The target is a YdhG-like domain-containing protein from Mycoplasmatota.

Target sequence: MEITSTHIDNYLSTLEPNRLEDILVLTNLLSKVTGRSPKLWGSSIIGYGNLFYKYSTNTSGHMPIIGLSSRKQAITLYLSYDVNQFDILSSLGKYTTGKGCLYIKKLDDVHLDILEKLLYQVYDHVLNLDFVKLVD

Starting nanobody, numbered sequentially along the chain: EVQLVESGGGLVQPGGSLRLSCAASGFTFSEYSMSWVRQAPGKGLEWVATINDKAYDIDYVDSVKGRFTISRDNAKKSLYLQMNSLRAEDTAVYYCAKTRFFGFVVDSRGQGTLVTVSS

Modelled complex:
Amino acid sequence: MEITSTHIDNYLSTLEPNRLEDILVLTNLLSKVTGRSPKLWGSSIIGYGNLFYKYSTNTSGHMPIIGLSSRKQAITLYLSYDVNQFDILSSLGKYTTGKGCLYIKKLDDVHLDILEKLLYQVYDHVLNLDFVKLVD
Amino acid sequence: EVQLVESGGGLVQPGGSLRLSCAASGFTFSEYSMSWVRQAPGKGLEWVATINDKAYDIDYVDSVKGRFTISRDNAKKSLYLQMNSLRAEDTAVYYCAKTRFFGFVVDSRGQGTLVTVSS
Repeated sequence: MEITSTHIDNYLSTLEPNRLEDILVLTNLLSKVTGRSPKLWGSSIIGYGNLFYKYSTNTSGHMPIIGLSSRKQAITLYLSYDVNQFDILSSLGKYTTGKGCLYIKKLDDVHLDILEKLLYQVYDHVLNLDFVKLVD
Repeated sequence: EVQLVESGGGLVQPGGSLRLSCAASGFTFSEYSMSWVRQAPGKGLEWVATINDKAYDIDYVDSVKGRFTISRDNAKKSLYLQMNSLRAEDTAVYYCAKTRFFGFVVDSRGQGTLVTVSS
């Protein structure tokens, strides 16, 4: 999946009003945490930053530091390969996890101050991964 | 050892349809996002579509949106790509890919299946 030249506002215009409100809070928060402007990746993923990754098996490419999407069933944050490594997650509120993903039905289900702290920890963690190099 | 085996490619006329399949083994298929990527003659790899582990987060490259449908069957450890309204520019080797972070990171891919769209 690759970064696009599509303006993020085109994607945002497709969202339901309540979901859009939550996504706008998150886009502002992620810009604060990462110091970066949002970019669209694929057709529906808002990414912050640009890392070059390279594995020893000759697979390489580009990835964001943190990603955000609006899914039908939940808001998705793309945080790291092992989301459960972050102990602060136990204080976040109502969420579920998958491989490298955090799922939140609505922002009112989580403590926003805890989410901000989590995002700073993820930011530091991802930038210190051995197989990535910052290219933005 | 991760194995990804693509099938269903072939020669088809413009406007035609094909259904690609990918049989996966050597990893817990239901825990990973999966993607289709393609390589046209003389070009680099192009991302086509991604589907998450639970099959409800799906993305497509704009050039195939509305024509291609990605799907998966976790019980059969299989990934699919339904390709409708095929065009000459869809001619490529199509690869099944195991991905991380949804579709951002390609972890491994198969040997590919050739799709040729020609009148």

All structures and binding effects here are computed rather than measured.

Q: How does the D57E/D59Y design stack up against the starting nanobody on binding?

A: Behind it, by prediction. In the binder's CDR2, Asp57 forms a salt bridge with target Arg71, and Asp59 hydrogen bonds to target Ser43 and Ser44. Glu57 gains a hydrogen bond to target Thr76 but loses the salt bridge, while Tyr59 trades the serines for target Met1, Ile45 and Arg71. The lost polar contacts may outweigh the new ones. The starting design stays as the baseline.

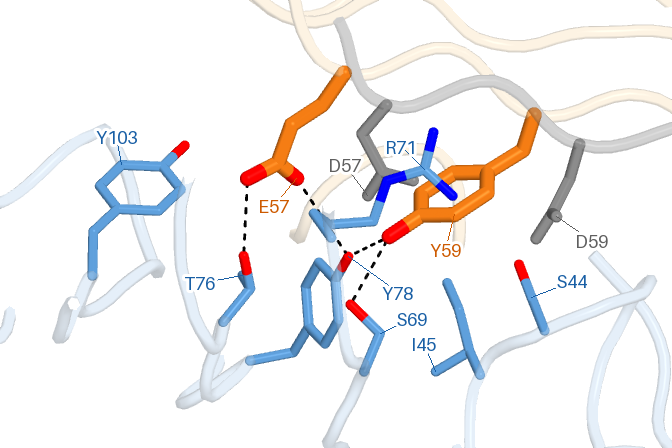
D57E/D59Y, with old side chains in gray, new ones in orange, and target residues including Ser44, Arg71 and Tyr78 in blue. Dashes in these pictures mark polar contacts in a single prediction; a bond that most other predictions lack is treated as absent in the text.

Q: How would you rate E31D/F101R as a change to binding?

A: Most likely harmful, as modelled. Glu31 in CDR1 pairs with target Lys99, and Phe101 in CDR3 rests against target Met63, Leu79 and Ser80. The new design has no reliable placement, so its contacts are unknown. A charged arginine plausibly suits that largely nonpolar patch poorly, though the shorter Asp31 could also matter.

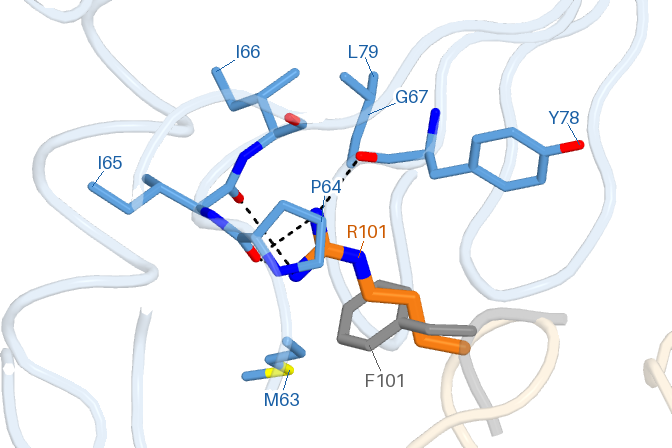
F101R, with target residues including Met63, Pro64, Tyr78 and Leu79.

Q: What would you expect if Y56I were tested against the target?

A: Expect roughly unchanged binding. Tyr56 in CDR2 lies against target Arg71 and Gln73, whereas Ile56 finds no lasting partner. New hydrogen bonds nearby, from binder Asn52 to target Tyr103 and from binder Lys54 to the backbone of target Thr97, may compensate. The baseline keeps Tyr56.

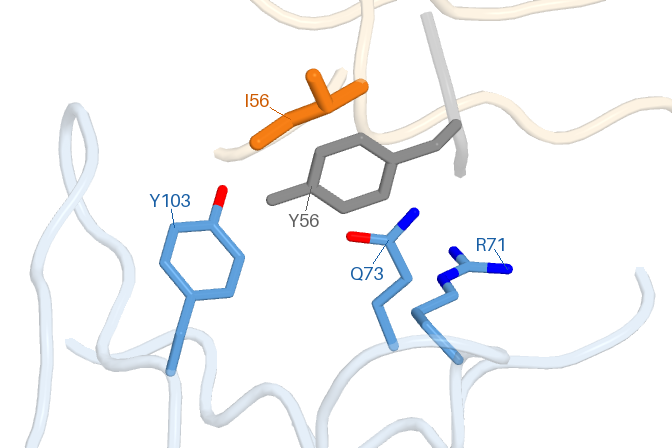
Y56I, with target Arg71, Gln73 and Tyr103.

Q: Briefly, what does D57W/D59S do to binding?

A: It severely impairs predicted binding, and no dependable complex emerges. The swaps remove two CDR2 carboxylates, one serving target Arg71 and Tyr78, the other target Ser43 and Ser44. Bulky tryptophan cannot form a salt bridge and serine has less reach than aspartate, so both seem poor substitutes.

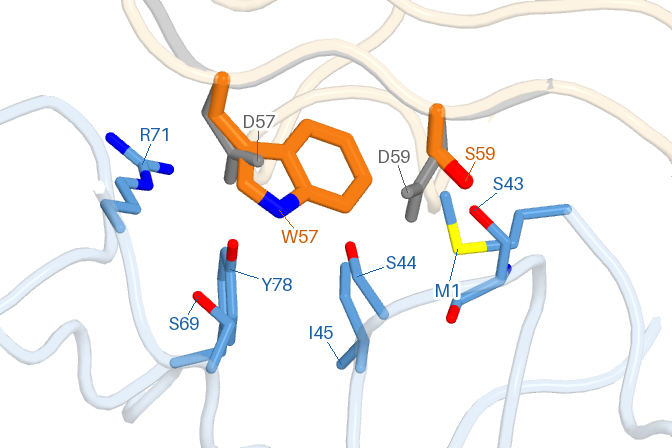
D57W/D59S laid onto the earlier design's pose, with target residues including Ser43, Ser44, Arg71 and Tyr78.

Q: Will K54L let the binder engage the target more strongly?

A: Yes, more strongly, according to the prediction. Lys54 in CDR2 has no consistent contact in the baseline. Leu54 just grazes target Tyr103, and binder Asn52 gains a hydrogen bond to the same tyrosine. With so little direct contact, the benefit may come from settling the loop or from shedding a positive charge near target Arg71 and Lys99. K54L joins the baseline.

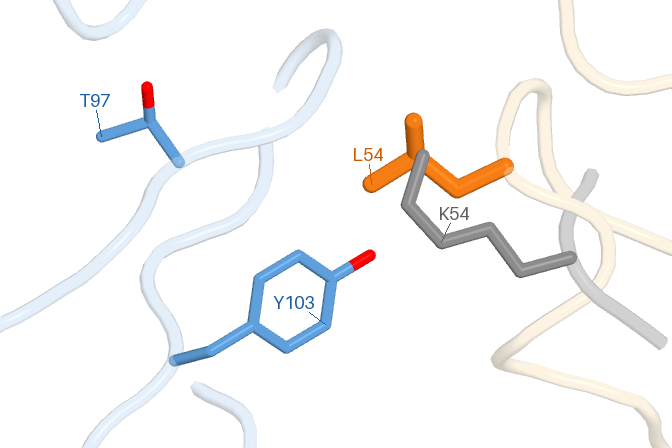
K54L, with target Thr97 and Tyr103.

Q: Does E31W help or hurt?

A: It hurts predicted binding badly. Binder Glu31 only brushes target Lys99 in this baseline, yet with Trp31 the nanobody cannot be placed with confidence. Losing a favorable charge or adding a large ring might be responsible, but that light contact does not explain so large a drop.

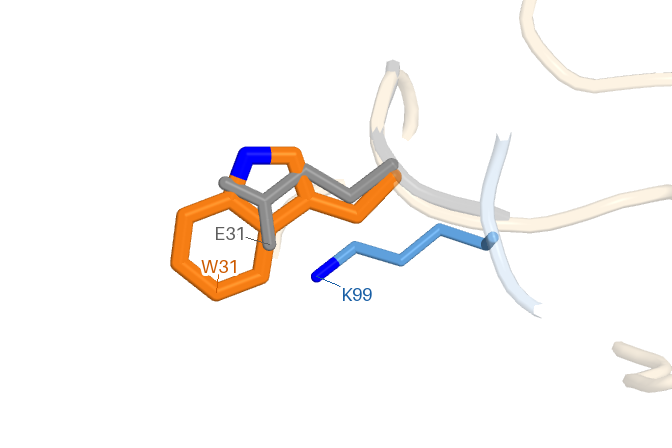
E31W, with target Lys99.

Q: How does E31Y/D59E compare with the baseline on binding?

A: It is predicted to fall behind. Binder Tyr31 leans on target Lys99. Binder Glu59 keeps the aspartate's links to target Ser43, Ser44 and Arg71, and also reaches the serines' backbone and target Met1 and Ile45. Meanwhile, binder Val105 loses touch with target Met63. The contacts look richer overall and offer no clear reason for the setback. Neither swap is kept.

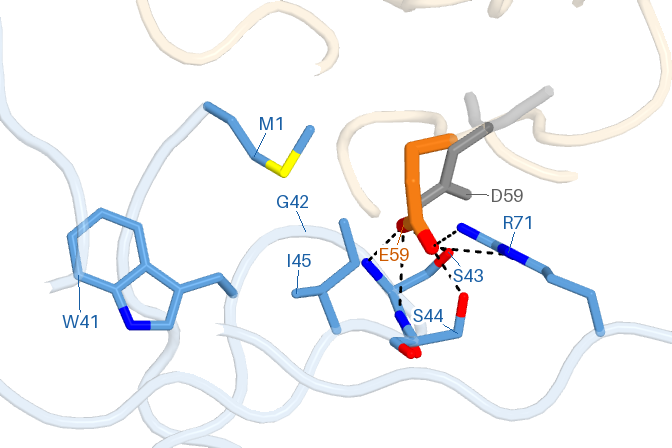
D59E, with target residues including Met1, Ser43, Ser44, Ile45 and Arg71.

Q: How does N52V/F104R rate as a modification?

A: Most likely very harmful to modelled binding, with no trustworthy pose to inspect. In the baseline, Phe104 of CDR3 nestles among target Met1, Trp41, Ile45 and Pro64, and putting a charge in that hydrophobic pocket is probably costly. Valine also cannot make the side-chain hydrogen bond from binder Asn52 to target Tyr103, so either swap could contribute.

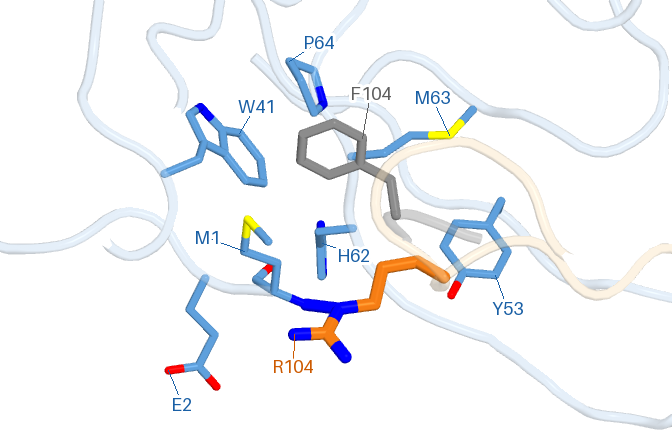
F104R, with target residues including Met1, Trp41, Met63 and Pro64.

Q: What should we expect from F104Y on its own?

A: Expect much weaker binding. The swap adds only a hydroxyl to binder Phe104, yet the design no longer settles into a credible complex. A reasonable inference is that the pocket lined by target Met1, Trp41, Ile45 and Pro64 lacks either room or a hydrogen bond partner for that polar tip.

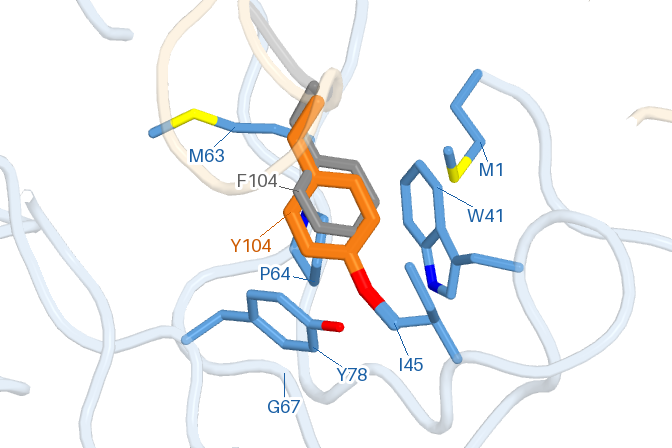
F104Y, with target residues including Met1, Trp41, Ile45 and Pro64.

Q: In brief, how does F104Y/D107F affect binding?

A: It impairs computed binding. Binder Tyr104 leaves target Trp41 and Pro64 and hydrogen bonds to target Ser43, while binder Asp57 and Asp59 lose their hydrogen bonds to target Tyr78, Ser43 and Ser44. Further along CDR3, Phe107 keeps the aspartate's contact with target Tyr55 and adds a backbone hydrogen bond to target Thr59. The drop is smaller than with F104Y alone, suggesting that D107F softens it, but the baseline stands.

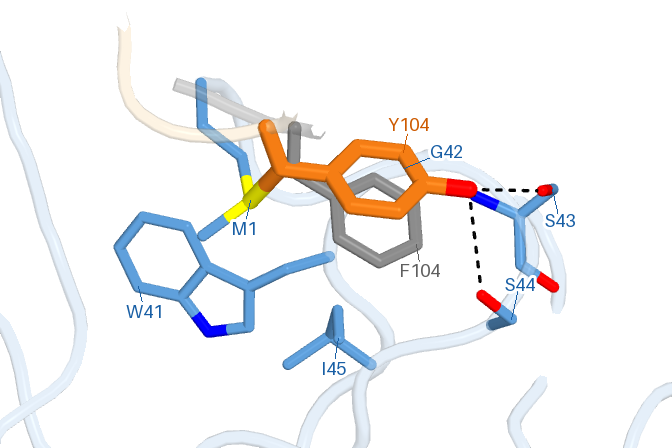
F104Y with the old binder laid onto the new pose, showing target residues including Met1, Gly42, Ser43 and Ile45.

Q: Will R100I give the binder a stronger hold on the target?

A: No, its predicted hold is about the same. Arg100 in CDR3 sits against target Tyr55 and Tyr81 and hydrogen bonds to the former. Ile100 retains only the packing with Tyr55, while binder Ile58 and Asp59 pick up contacts with target Arg71, Ser43 and Ser44. The arginine appears dispensable, though the swap is not adopted.

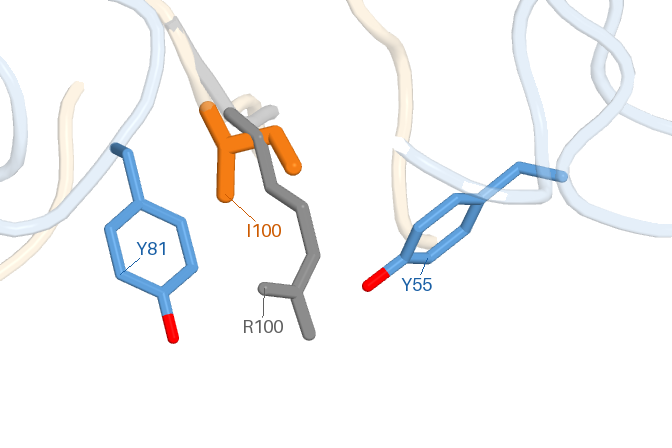
R100I, with target Tyr55 and Tyr81.

Q: Does D57E alone help or hurt?

A: It hurts, by prediction. Binder Glu57 preserves the salt bridge to target Arg71 and the hydrogen bond to target Tyr78, and adds one to target Thr76. The contacts therefore do not explain the loss. Perhaps the longer, more flexible side chain costs more to hold in place where aspartate already reaches.

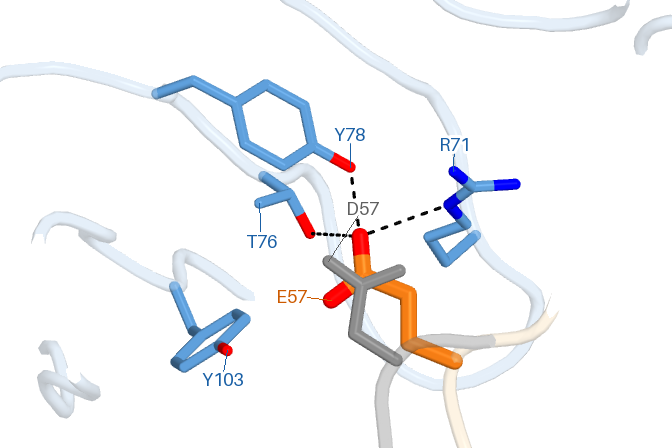
D57E, with target Arg71, Thr76, Tyr78 and Tyr103.

Q: Where does I58V/R100Y stand against the baseline?

A: Behind it in modelled binding. Position 58 in CDR2 only skims target Arg71, whether it holds isoleucine or valine. Binder Tyr100 still meets target Tyr55 and Tyr81 but lacks the arginine's hydrogen bond. Ile100 loses that bond without a net penalty, so the ring's bulk or the smaller Val58 seems a likelier cause.

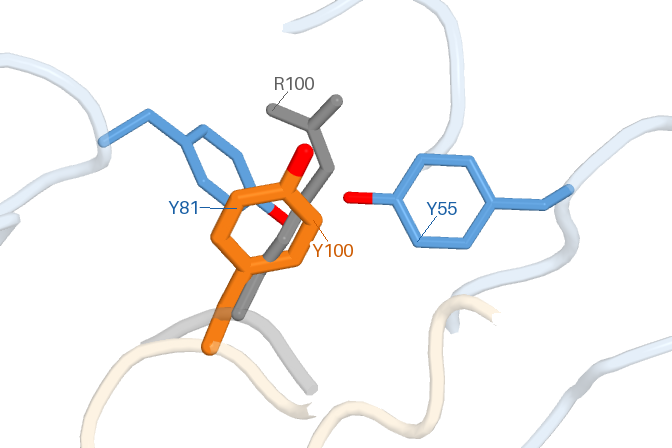
R100Y, with target Tyr55 and Tyr81.

Q: How would you rate Y56W/R100V for binding?

A: Most likely beneficial, as computed. Binder Tyr56 touches target Gln73 and Tyr103 in this baseline, and the broader Trp56 covers both plus target Arg71 and Ala74. Binder Val100 gives up the arginine's hydrogen bond and makes only glancing contact with target Tyr55 and Tyr81. The wider aromatic surface is a plausible source of the gain, but neither swap is tested alone. Both enter the baseline.

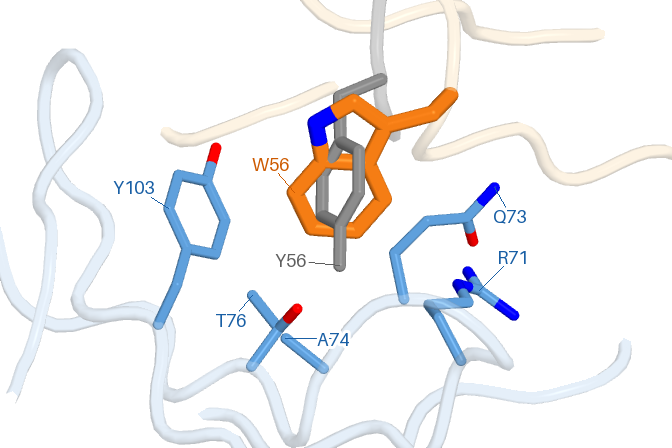
Y56W, with target residues including Arg71, Gln73, Ala74 and Tyr103.

Q: What would you expect from applying D53S/G103R?

A: Expect weaker binding. Gly103 in CDR3 makes a backbone-to-backbone hydrogen bond with target Met1. Arg103 loses it and sits only loosely by target Met1, Trp41, Gly42 and Ile45. Binder Trp47 and Asp59 also let go of target Gly42 and Ser43, although Asp59 gains a salt bridge to target Arg71. In CDR2, position 53 merely shifts a faint contact from target Tyr103 to Gly98, so crowding by the arginine is a reasonable but untested explanation.

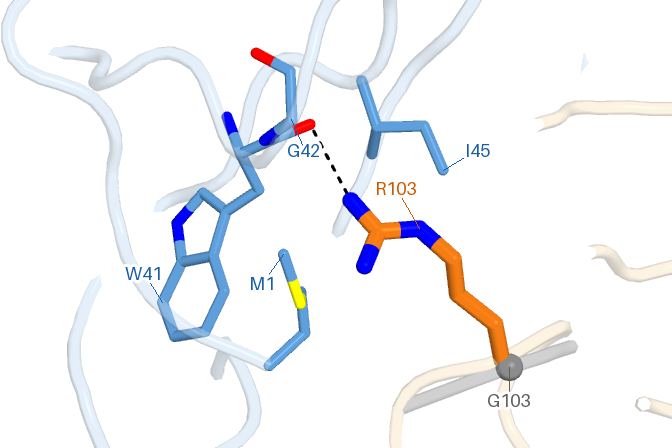
G103R, with target Met1, Trp41, Gly42 and Ile45.

Q: Briefly, what does F101I/V105L mean for binding?

A: It improves predicted binding. In CDR3, Phe101 contacts target Met63, Pro64, Tyr78 and Leu79, while the smaller Ile101 fits against target Tyr78, Ser80 and Gly100. Binder Leu105 keeps the valine's contacts with target Tyr53, Tyr55 and Met63, extends to target Phe131 and adds a backbone hydrogen bond to Tyr53. Binder Asp107 gains a backbone hydrogen bond to target Ser56, though binder Glu31 loses its salt bridge to target Lys99. Together the swaps may fit the loop better to this nonpolar surface, and both are carried forward.

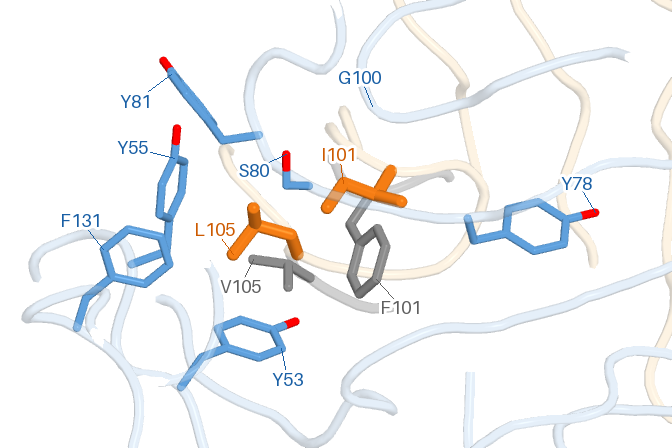
F101I/V105L, with target residues including Tyr53, Tyr55, Tyr78, Ser80 and Phe131.

Q: Will V100Y let the binder engage more strongly?

A: No, less strongly, as modelled. Binder Val100 now rests against target Tyr55 and Tyr81. Tyr100 touches both and adds a hydrogen bond to Tyr81, but binder Asp107 loses its contacts with target Tyr55 and Ser56. The ring may disturb its neighbors, which would also fit the I58V/R100Y result. Val100 stays.

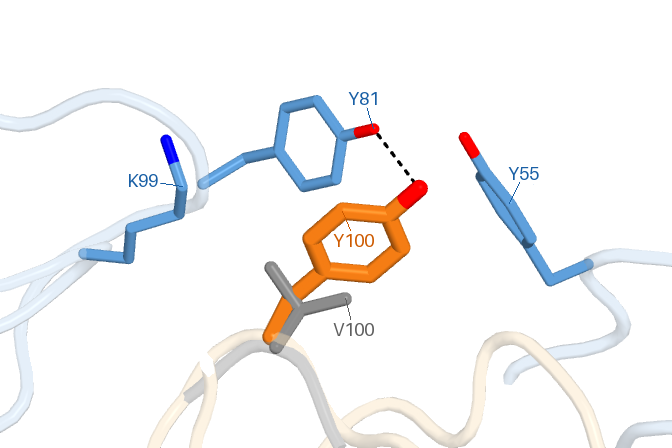
V100Y, with target Tyr55, Tyr81 and Lys99.

Q: Does D57S/D59K help or hurt?

A: It hurts computed binding greatly, leaving no convincing bound arrangement. Binder Ser57 cannot replace the salt bridge to target Arg71, and binder Lys59 puts a positive charge where a carboxylate accepts hydrogen bonds from target Ser43 and Ser44. Repulsion from Arg71 may add to the cost. As with D57W/D59S, removing both acids goes poorly, and the baseline is unchanged.

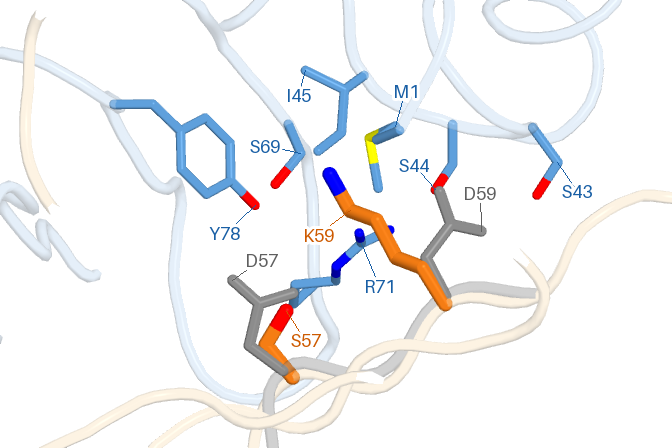
D57S/D59K laid onto the earlier design's pose, with target residues including Ser43, Ser44, Arg71 and Tyr78.

The best design overall carries K54L/Y56W/R100V/F101I/V105L and is predicted to bind far better than the start, with a confidently modelled interface.

Final sequence: EVQLVESGGGLVQPGGSLRLSCAASGFTFSEYSMSWVRQAPGKGLEWVATINDLAWDIDYVDSVKGRFTISRDNAKKSLYLQMNSLRAEDTAVYYCAKTVIFGFLVDSRGQGTLVTVSS

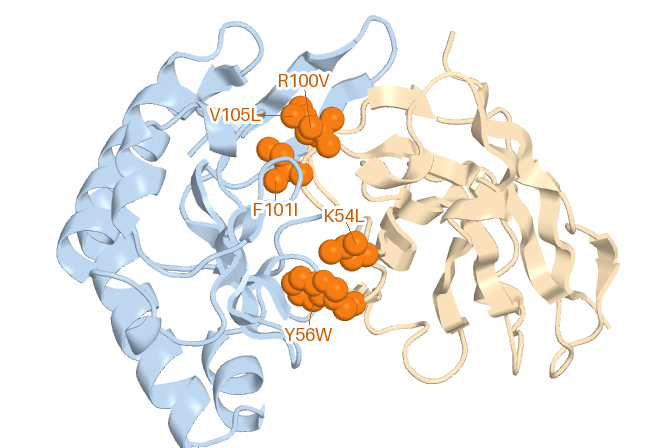
The whole final complex, with the target in pale blue, the binder in pale orange and the side chains that differ from the start as orange spheres.

The predictions favor a binder that pairs a hydrophobic CDR3 with an acidic patch in CDR2. In CDR3, that means Phe104 in the pocket formed by target Met1, Trp41, Ile45, Met63 and Pro64, with Phe102 alongside and Gly103 bonding to the target's backbone. Aliphatic side chains suit the flanking positions: Val100 by target Tyr55 and Tyr81, and the pair Ile101 and Leu105 by target Tyr78, Tyr53 and Phe131. Backbone hydrogen bonds from binder residues 105 to 107 secure the end of the loop.

In CDR2, the predictions favor short acids, with Asp57 facing target Arg71 and Tyr78, and Asp59 facing target Ser43 and Ser44. They also favor leucine over lysine at binder position 54 and, together with Val100, a broad aromatic ring at 56.

The binder swaps they discourage include removing or lengthening those aspartates, a polar or charged group at 104, tyrosine at 100 and tryptophan at 31. Arginine at 101 or 103 also looks risky, though each is seen only alongside another swap. Extra contacts alone are a poor guide here, since several designs that add hydrogen bonds are still predicted to bind more weakly.